# Minibinder designs against a Succinivibrio type III secretion system chaperone

The target was a type III secretion system chaperone from Succinivibrio.

Target sequence: MKSDELLKQLGEVLNIELSFTENGYCSVLFDEDEVVFEKFGSQLYLISELGKIQDNMQVLRRVLSANYLGEESGQATISIKEEDDTFVMHRIIDGDIPYPDFEKVLIIFLKAVRYWKEWISIPFPEDADKKNEASVRPDFSIMVDQLS

Starting binder sequence: PRNRKYFKVYNETVRIPDPGGLTLTINIQITLELDLDKRTLVIVITITIKYGDETILIQKEIKIDLSQ

Modelled complex:
């Protein structure tokens, strides 16, 4: 119920009609980035695929480091979806939050998705030092007021 | 702990530029939403059409009851 209101209000902001399917999913395309909203009990999941995994230890260590206390993941979690061999970002929130708080979460989630999609898209075979040079810690918290 | 599965089985985007510099973007997604508790499969076809600042979303649900 409350998550339904969040999607309704998001749809009004985006000028499209949004609702959950019977099984509790709603997919929205934000420019090039898909976010899947999943209603589960009182919780709302935000889910986005980041790209094909690179089975390289330095890549995996960097992604795991990004998850530490949510500091570089926008308070989300980056995982591997084995079925699709992809990195996936997700965040679980209370579906009973006010819409402005939901909007802030979504903006941060999208910025983290965009950052990590770009980072993951760069091949990582023999240039580990170059990719790690570009690994300045992202800080998504200072941009909480914008829906990009 | 979750008895729901979500599978994206089709995701294609076609981009058609026009002479005026705008691009018509059509994204078609087909997803399967499986709920083992409800014993349902929902097939969702989602078409997103973008042109300039306009967005049209078309979504169709096909429900399949898996109950014995």
């Amino acid at each position: 119920m409350k998550s339904d209101e969040l999607l309704k209000q998001l749809g009004e902001v985006l000028n499209i009609e949004l609702s959950f399917t019977e099984n509790g999913y709603c997919s929205v395309l934000f420019d090039e980035d898909e976010v899947v909203f999943e209603k589960f009990g009182s919780q709302l999941y935000l889910i986005s695929e980041l790209g094909k995994i690179q089975d390289n230890m330095q890549v995996l260590r960097r992604v795991l480091s990004a998850n530490y206390l949510g500091e570089e993941s926008g308070q989300a979690t980056i995982s591997i979806k084995e079925e699709d061999d992809t990195f996936v970002m997700h965040r679980i929130i209370d579906g009973d939050i006010p819409y402005p708080d939901f909007e802030k979460v979504l903006i941060i989630f999208l910025k983290a998705v965009r950052y990590w999609k770009e980072w993951i898209s760069i091949p990582f075979p023999e240039d580990a030092d170059k990719k790690n040079e570009a690994s300045v810690r992202p800080d998504f918290s200072i941009m909480v007021d914008q829906l990009s | 702990p979750r008895n729901r599965k979500y599978f994206k089985v089709y995701n294609e985007t076609v981009r058609i530029p026009d002479p005026g510099g705008l691009t018509l973007t059509i994204n078609i997604q087909i997803t399967l939403e499986l709920d083992l508790d409800k014993r349902t499969l929902v097939i969702v076809i989602t078409i997103t059409i973008k042109y300039g600042d306009e967005t049209i979303l078309i979504q169709k649900e096909i429900k399949i009851d898996l109950s014995q």

All structures and binding outcomes described here were computed predictions, not measurements.

## 1. R4A

With R4A in the binder's first strand, the design was predicted to bind less well than the starting baseline. Neither version could be placed reliably on the target, so contacts could not explain the difference. R4 stayed.

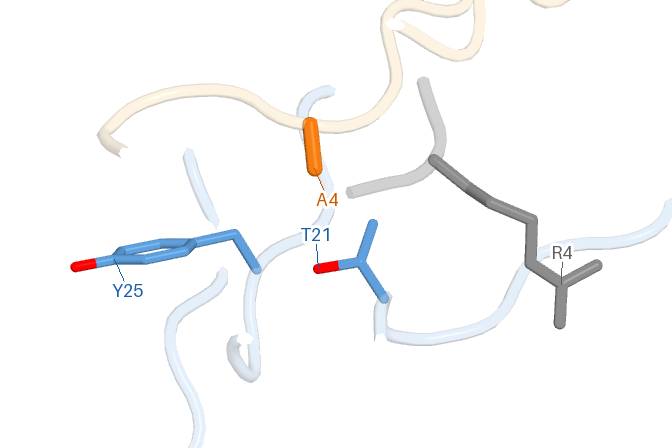
R4A, with the old binder overlaid on the new pose, showing the old side chain in gray, the new one in orange and target T21 and Y25 in blue. Throughout, dashed lines are the polar contacts of just the one model drawn; the description keeps to bonds found in a majority of the models.

## 2. Y6R

Checked in silico, Y6R looked like an upgrade. The tyrosine version had no dependable docking position, whereas R6, in the first strand, lay against target Y25 and V36 and formed a salt bridge with target E34. Arginine probably suited this spot because its long stem can cover nonpolar surface while its charged tip reaches an acid. This design became the baseline.

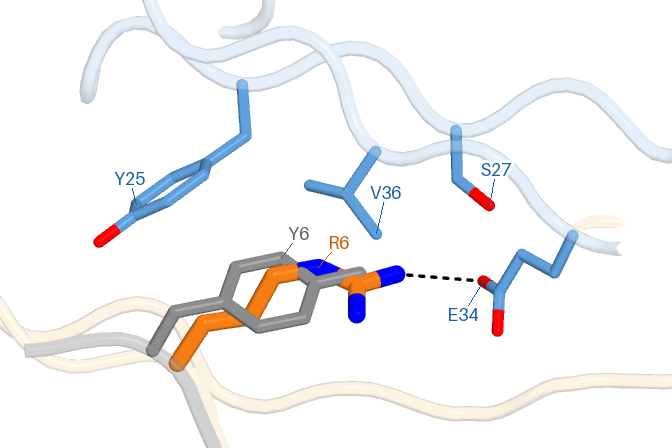
Y6R beside target Y25, S27, E34 and V36.

## 3. V42Q

Per the model, V42Q probably impaired recognition of the target. Binder V42, in the third strand, had only grazed target E22 and N23, yet with glutamine the binding mode became uncertain. Giving up a nonpolar, strand-favoring residue may have unsettled this part of the binder. The replacement was dropped.

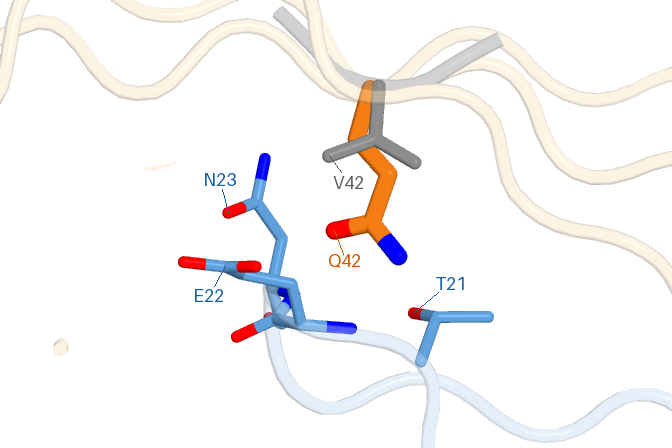
V42Q, with the variant overlaid on the earlier pose, near target T21, E22 and N23.

## 4. T48R

T48R was predicted to improve binding. Binder T48, in the third strand, had made no lasting contact. R48 hydrogen-bonded to the backbone and side chain of target S27 and rested against target L29, probably thanks to its longer reach.

Elsewhere, binder K5 gained a salt bridge to target E83, and binder Q29 and K38 gained hydrogen bonds to target E34 and N23, respectively. Packing was lost between binder E33 and target N23, and between binder L57 and target I16. T48R was carried forward.

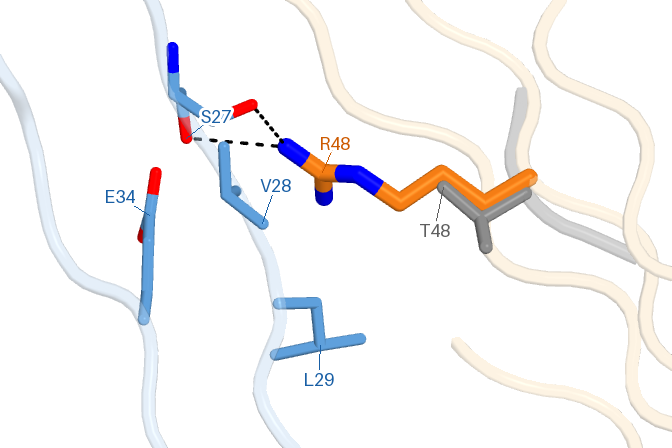
T48R with target S27, V28, L29 and E34.

## 5. K50I

As for K50I, the design was expected to bind about as well as the baseline. Binder K50, in the third strand, had only brushed target D31, and isoleucine made no persistent contact, so there was apparently little to lose. K50 was retained.

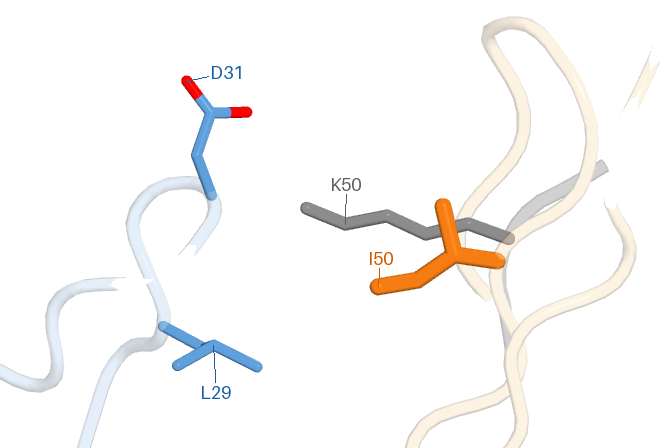
K50I near target L29 and D31.

## 6. R2H

With R2H in place, the baseline remained the better predicted binder. R2, in the binder's N-terminal loop, had formed a salt bridge with target E38 and leaned on target Y45. Histidine, shorter and mostly uncharged, kept neither contact.

The binder also shifted, and its R4 lost packing against target E38 and hydrogen bonds to the backbone of target N23 and K39. New contacts from binder K5 to target E83 and from binder R6 to target E38 and K81 apparently did not compensate. R2H was discarded.

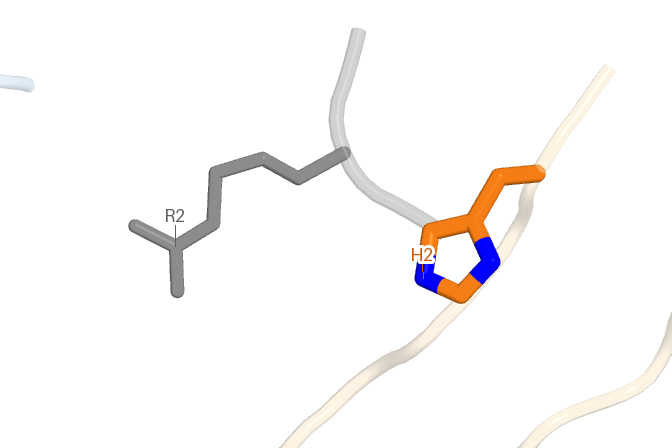
R2H, with the old binder overlaid on the new pose and no target residue close enough to draw.

## 7. E33A

In silico, E33A looked like a downgrade. Binder E33, in the second strand, had hydrogen-bonded to target T21, packed against target T21 and Y25, and made a backbone hydrogen bond to target N23. Alanine held none of these.

The pose moved, and binder R4 lost the same contacts as in design 6, while binder K5 and F7 met target E83 and binder R6 paired with target E38. The glutamate probably helped hold the binder in position, and it was kept.

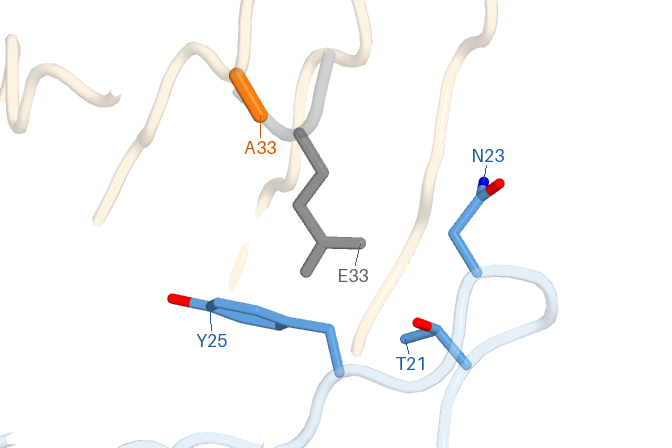
E33A beside target T21, N23 and Y25.

## 8. K5F+R39G

According to the model, K5F+R39G probably enhanced recognition of the target. In the binder's first strand, position 5 traded a salt bridge with target E83 for a backbone hydrogen bond to target Y25. Position 39, in the third strand, had no stable target contact before or after. Binder E33 and L57 regained their packing against target N23 and I16, respectively.

A backbone bond does not require a phenyl ring, so the gain may have reflected better seating overall, and neither replacement could be credited alone. Both entered the baseline.

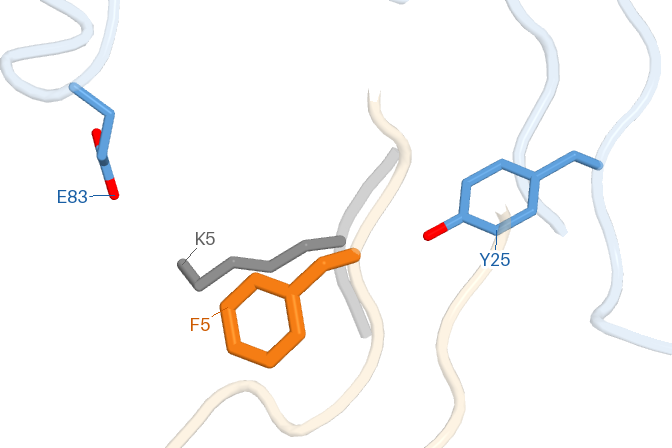
K5F with target Y25 and E83.

## 9. T31V

T31V probably impaired binding, as modelled. Neither residue at this second-strand position engaged the target consistently, although binder L57 lost its contact with target I16. Valine resembles threonine in shape but lacks its hydroxyl, and the local contacts did not explain why that mattered. T31 stayed.

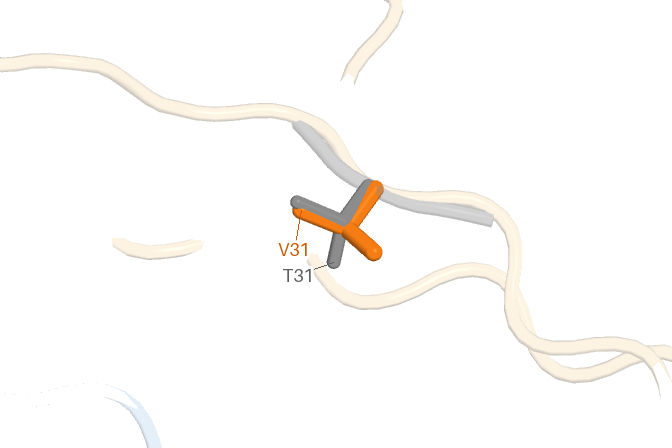
T31V, with no target residue near enough to be shown.

## 10. F5L+E33P+L34A+K50E

In the case of F5L+E33P+L34A+K50E, predicted binding was far looser, and no reliable complex emerged. In the baseline, binder F5 had made a backbone hydrogen bond to target Y25, and binder E33 had engaged target T21, N23 and Y25. Binder L34 and K50 had only skimmed target N23 and D31, respectively.

E33P was a plausible cause, since proline lacks the backbone amide hydrogen and disrupts strands, but its effect was not isolated. None of the replacements was kept.

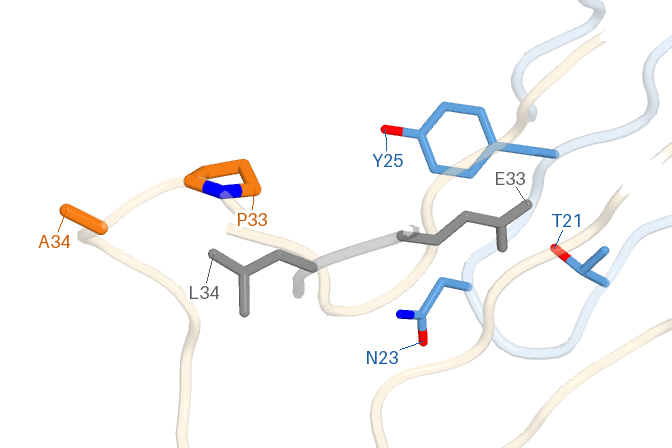
E33P and L34A, with the variant overlaid on the earlier pose, near target T21, N23 and Y25.

## 11. R6F+N27Q+K50Y+E61D

With R6F+N27Q+K50Y+E61D, the design was predicted to fall far behind the baseline, and its placement became unreliable. Binder R6 had engaged target Y25, V36 and E34, binder N27 had rested on target L29, and binder K50 had lightly touched target D31. Binder E61, in the fourth strand, had packed against target T21 and hydrogen-bonded to the backbone of target E22, despite their like charges.

R6F restored an uncharged aromatic residue like the starting tyrosine and may have contributed, though the other replacements could have too. The baseline was unchanged.

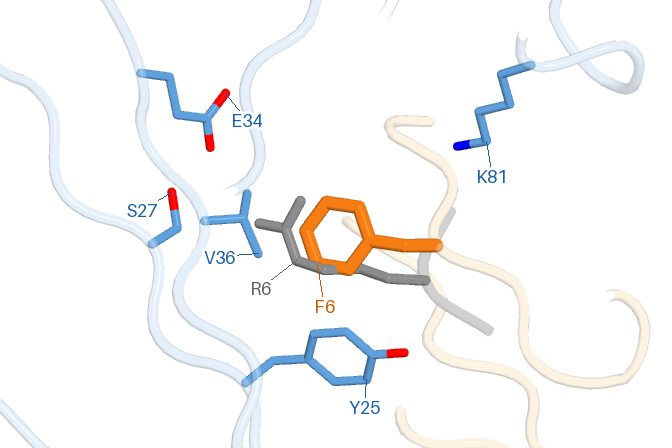
R6F with target Y25, S27, E34, V36 and K81.

## 12. L57M

Checked computationally, L57M looked like a wash. In the binder's fourth strand, leucine had lain against target I16, while methionine met target L18 instead. One nonpolar contact apparently substituted for another, and L57 was retained.

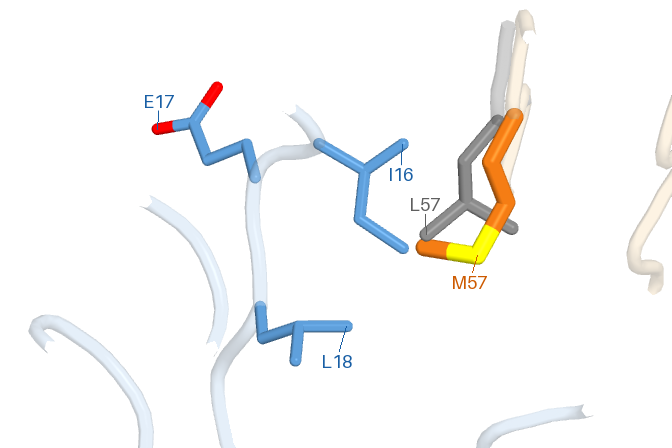
L57M beside target I16, E17 and L18.

## 13. P1R+N11E+I28V+V42L

Per the model, P1R+N11E+I28V+V42L probably enhanced recognition of the target. At the binder's N-terminus, where proline had made no lasting contact, R1 hydrogen-bonded to target Y45 and lay against it. Binder L42 settled against target E22 and N23, which valine had scarcely reached.

Binder position 28 stayed out of contact, while N11E turned a noncontacting first-strand residue into a negative charge close to target E34. The new contacts at positions 1 and 42 may have outweighed that likely repulsion, but no replacement was tested alone. All were carried forward.

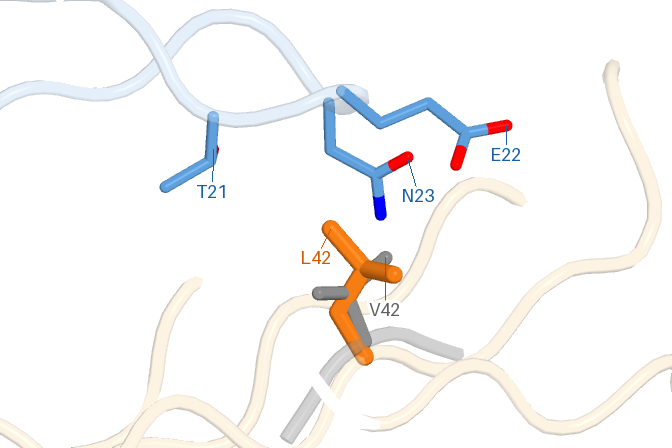
V42L with target T21, E22 and N23.

## 14. K8I

K8I made little difference to predicted binding. Binder K8, in the first strand, had formed a salt bridge with target E34, which isoleucine only grazed. The bridge may have been dispensable because binder R6 and Q29 also engaged that acid. The baseline kept K8.

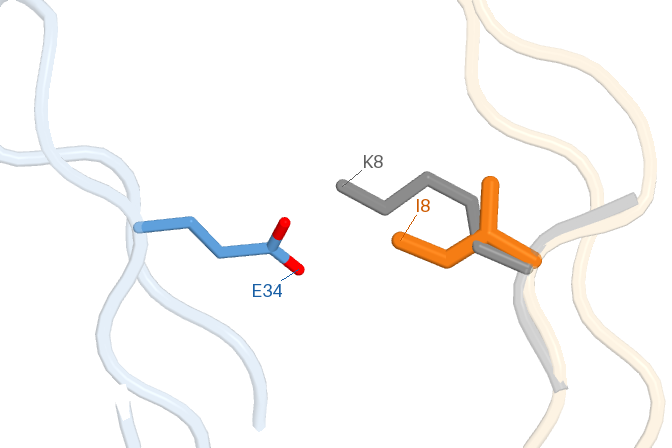
K8I next to target E34.

## 15. L42N+Q59Y

As for L42N+Q59Y, the design was expected to bind far more loosely. Binder L42 had packed against target E22 and N23, whereas asparagine made only glancing contact with these and target T21. In the binder's fourth strand, position 59 exchanged a faint contact with target T21 for one with target S19.

Together with V42Q, this suggested that polar amides suited position 42 poorly, although Q59Y could have shared responsibility. Both replacements were dropped.

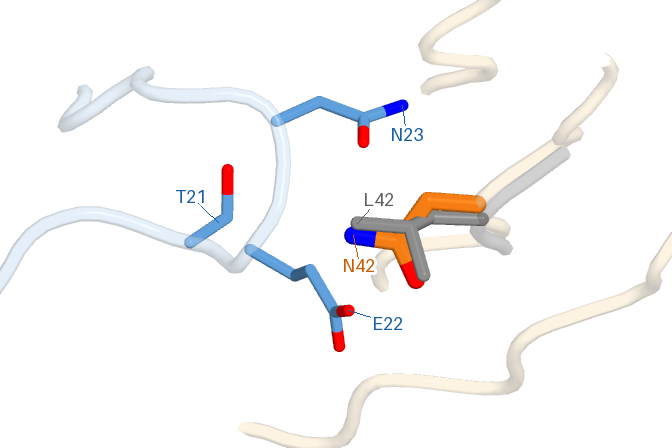
L42N near target T21, E22 and N23.

## 16. R48S

With R48S in place, the baseline was by far the better predicted binder. Serine lost the arginine's hydrogen bonds to target S27 and its packing against target L29, and binder Q29 lost its hydrogen bond to target E34. Like the original threonine, serine was probably too short to bring its hydroxyl to the target. R48 stayed.

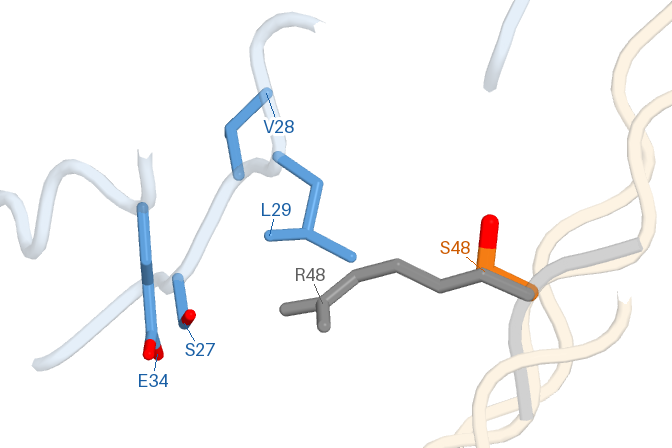
R48S with target S27, V28, L29 and E34.

## 17. R6E

In silico, R6E looked like a large downgrade. Binder E6 still lay against target Y25, but the contact with target V36 and the salt bridge to target E34 were gone. Glutamate, like tyrosine and phenylalanine, offered no positive charge to that acid and may also have repelled it. R6 was retained.

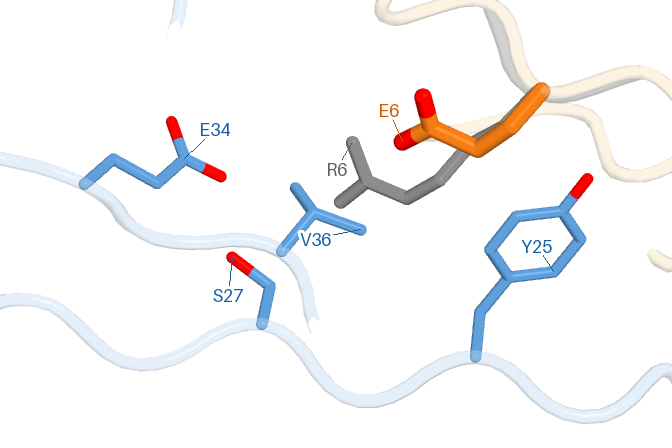
R6E beside target Y25, S27, E34 and V36.

## Overall best design

Design 13 was the best overall, carrying P1R+K5F+Y6R+N11E+I28V+R39G+V42L+T48R. It was predicted to bind far better than the starting design, with a confidently modelled interface.

Final binder sequence: RRNRFRFKVYEETVRIPDPGGLTLTINVQITLELDLDKGTLLIVITIRIKYGDETILIQKEIKIDLSQ

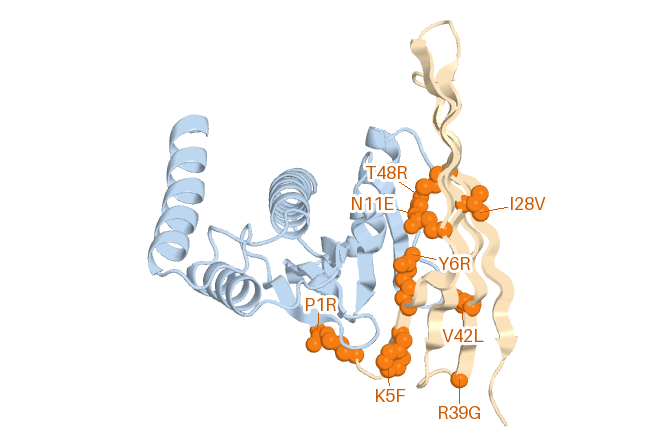
The whole final complex, with the target in pale blue, the binder in pale orange and the side chains that differ from the start as orange spheres.

## What the target wanted from a binder

The predictions favored long, positively charged side chains that could both pack and make polar contacts on this acidic surface. The clearest cases were binder R6, against target Y25, V36 and E34, and binder R48, against target S27 and L29. Arginine was also preferred to histidine at binder position 2, although R2 had no steady contact in the final complex, and to alanine at position 4, where R4 ultimately paired with target E38. Binder R1 added contact with target Y45 as part of a successful combination.

Around target T21 to Y25, the predictions favored a hydrogen-bonding glutamate at binder position 33 and, less certainly, a nonpolar residue such as leucine at position 42. Binder positions 8 and 50 tolerated isoleucine and position 57 tolerated methionine, so not every modelled contact appeared essential.

The replacements to avoid were acidic or aromatic residues at binder position 6, short side chains at 48, polar amides at 42, alanine and probably proline at 33, and, for reasons the contacts left unclear, valine at 31.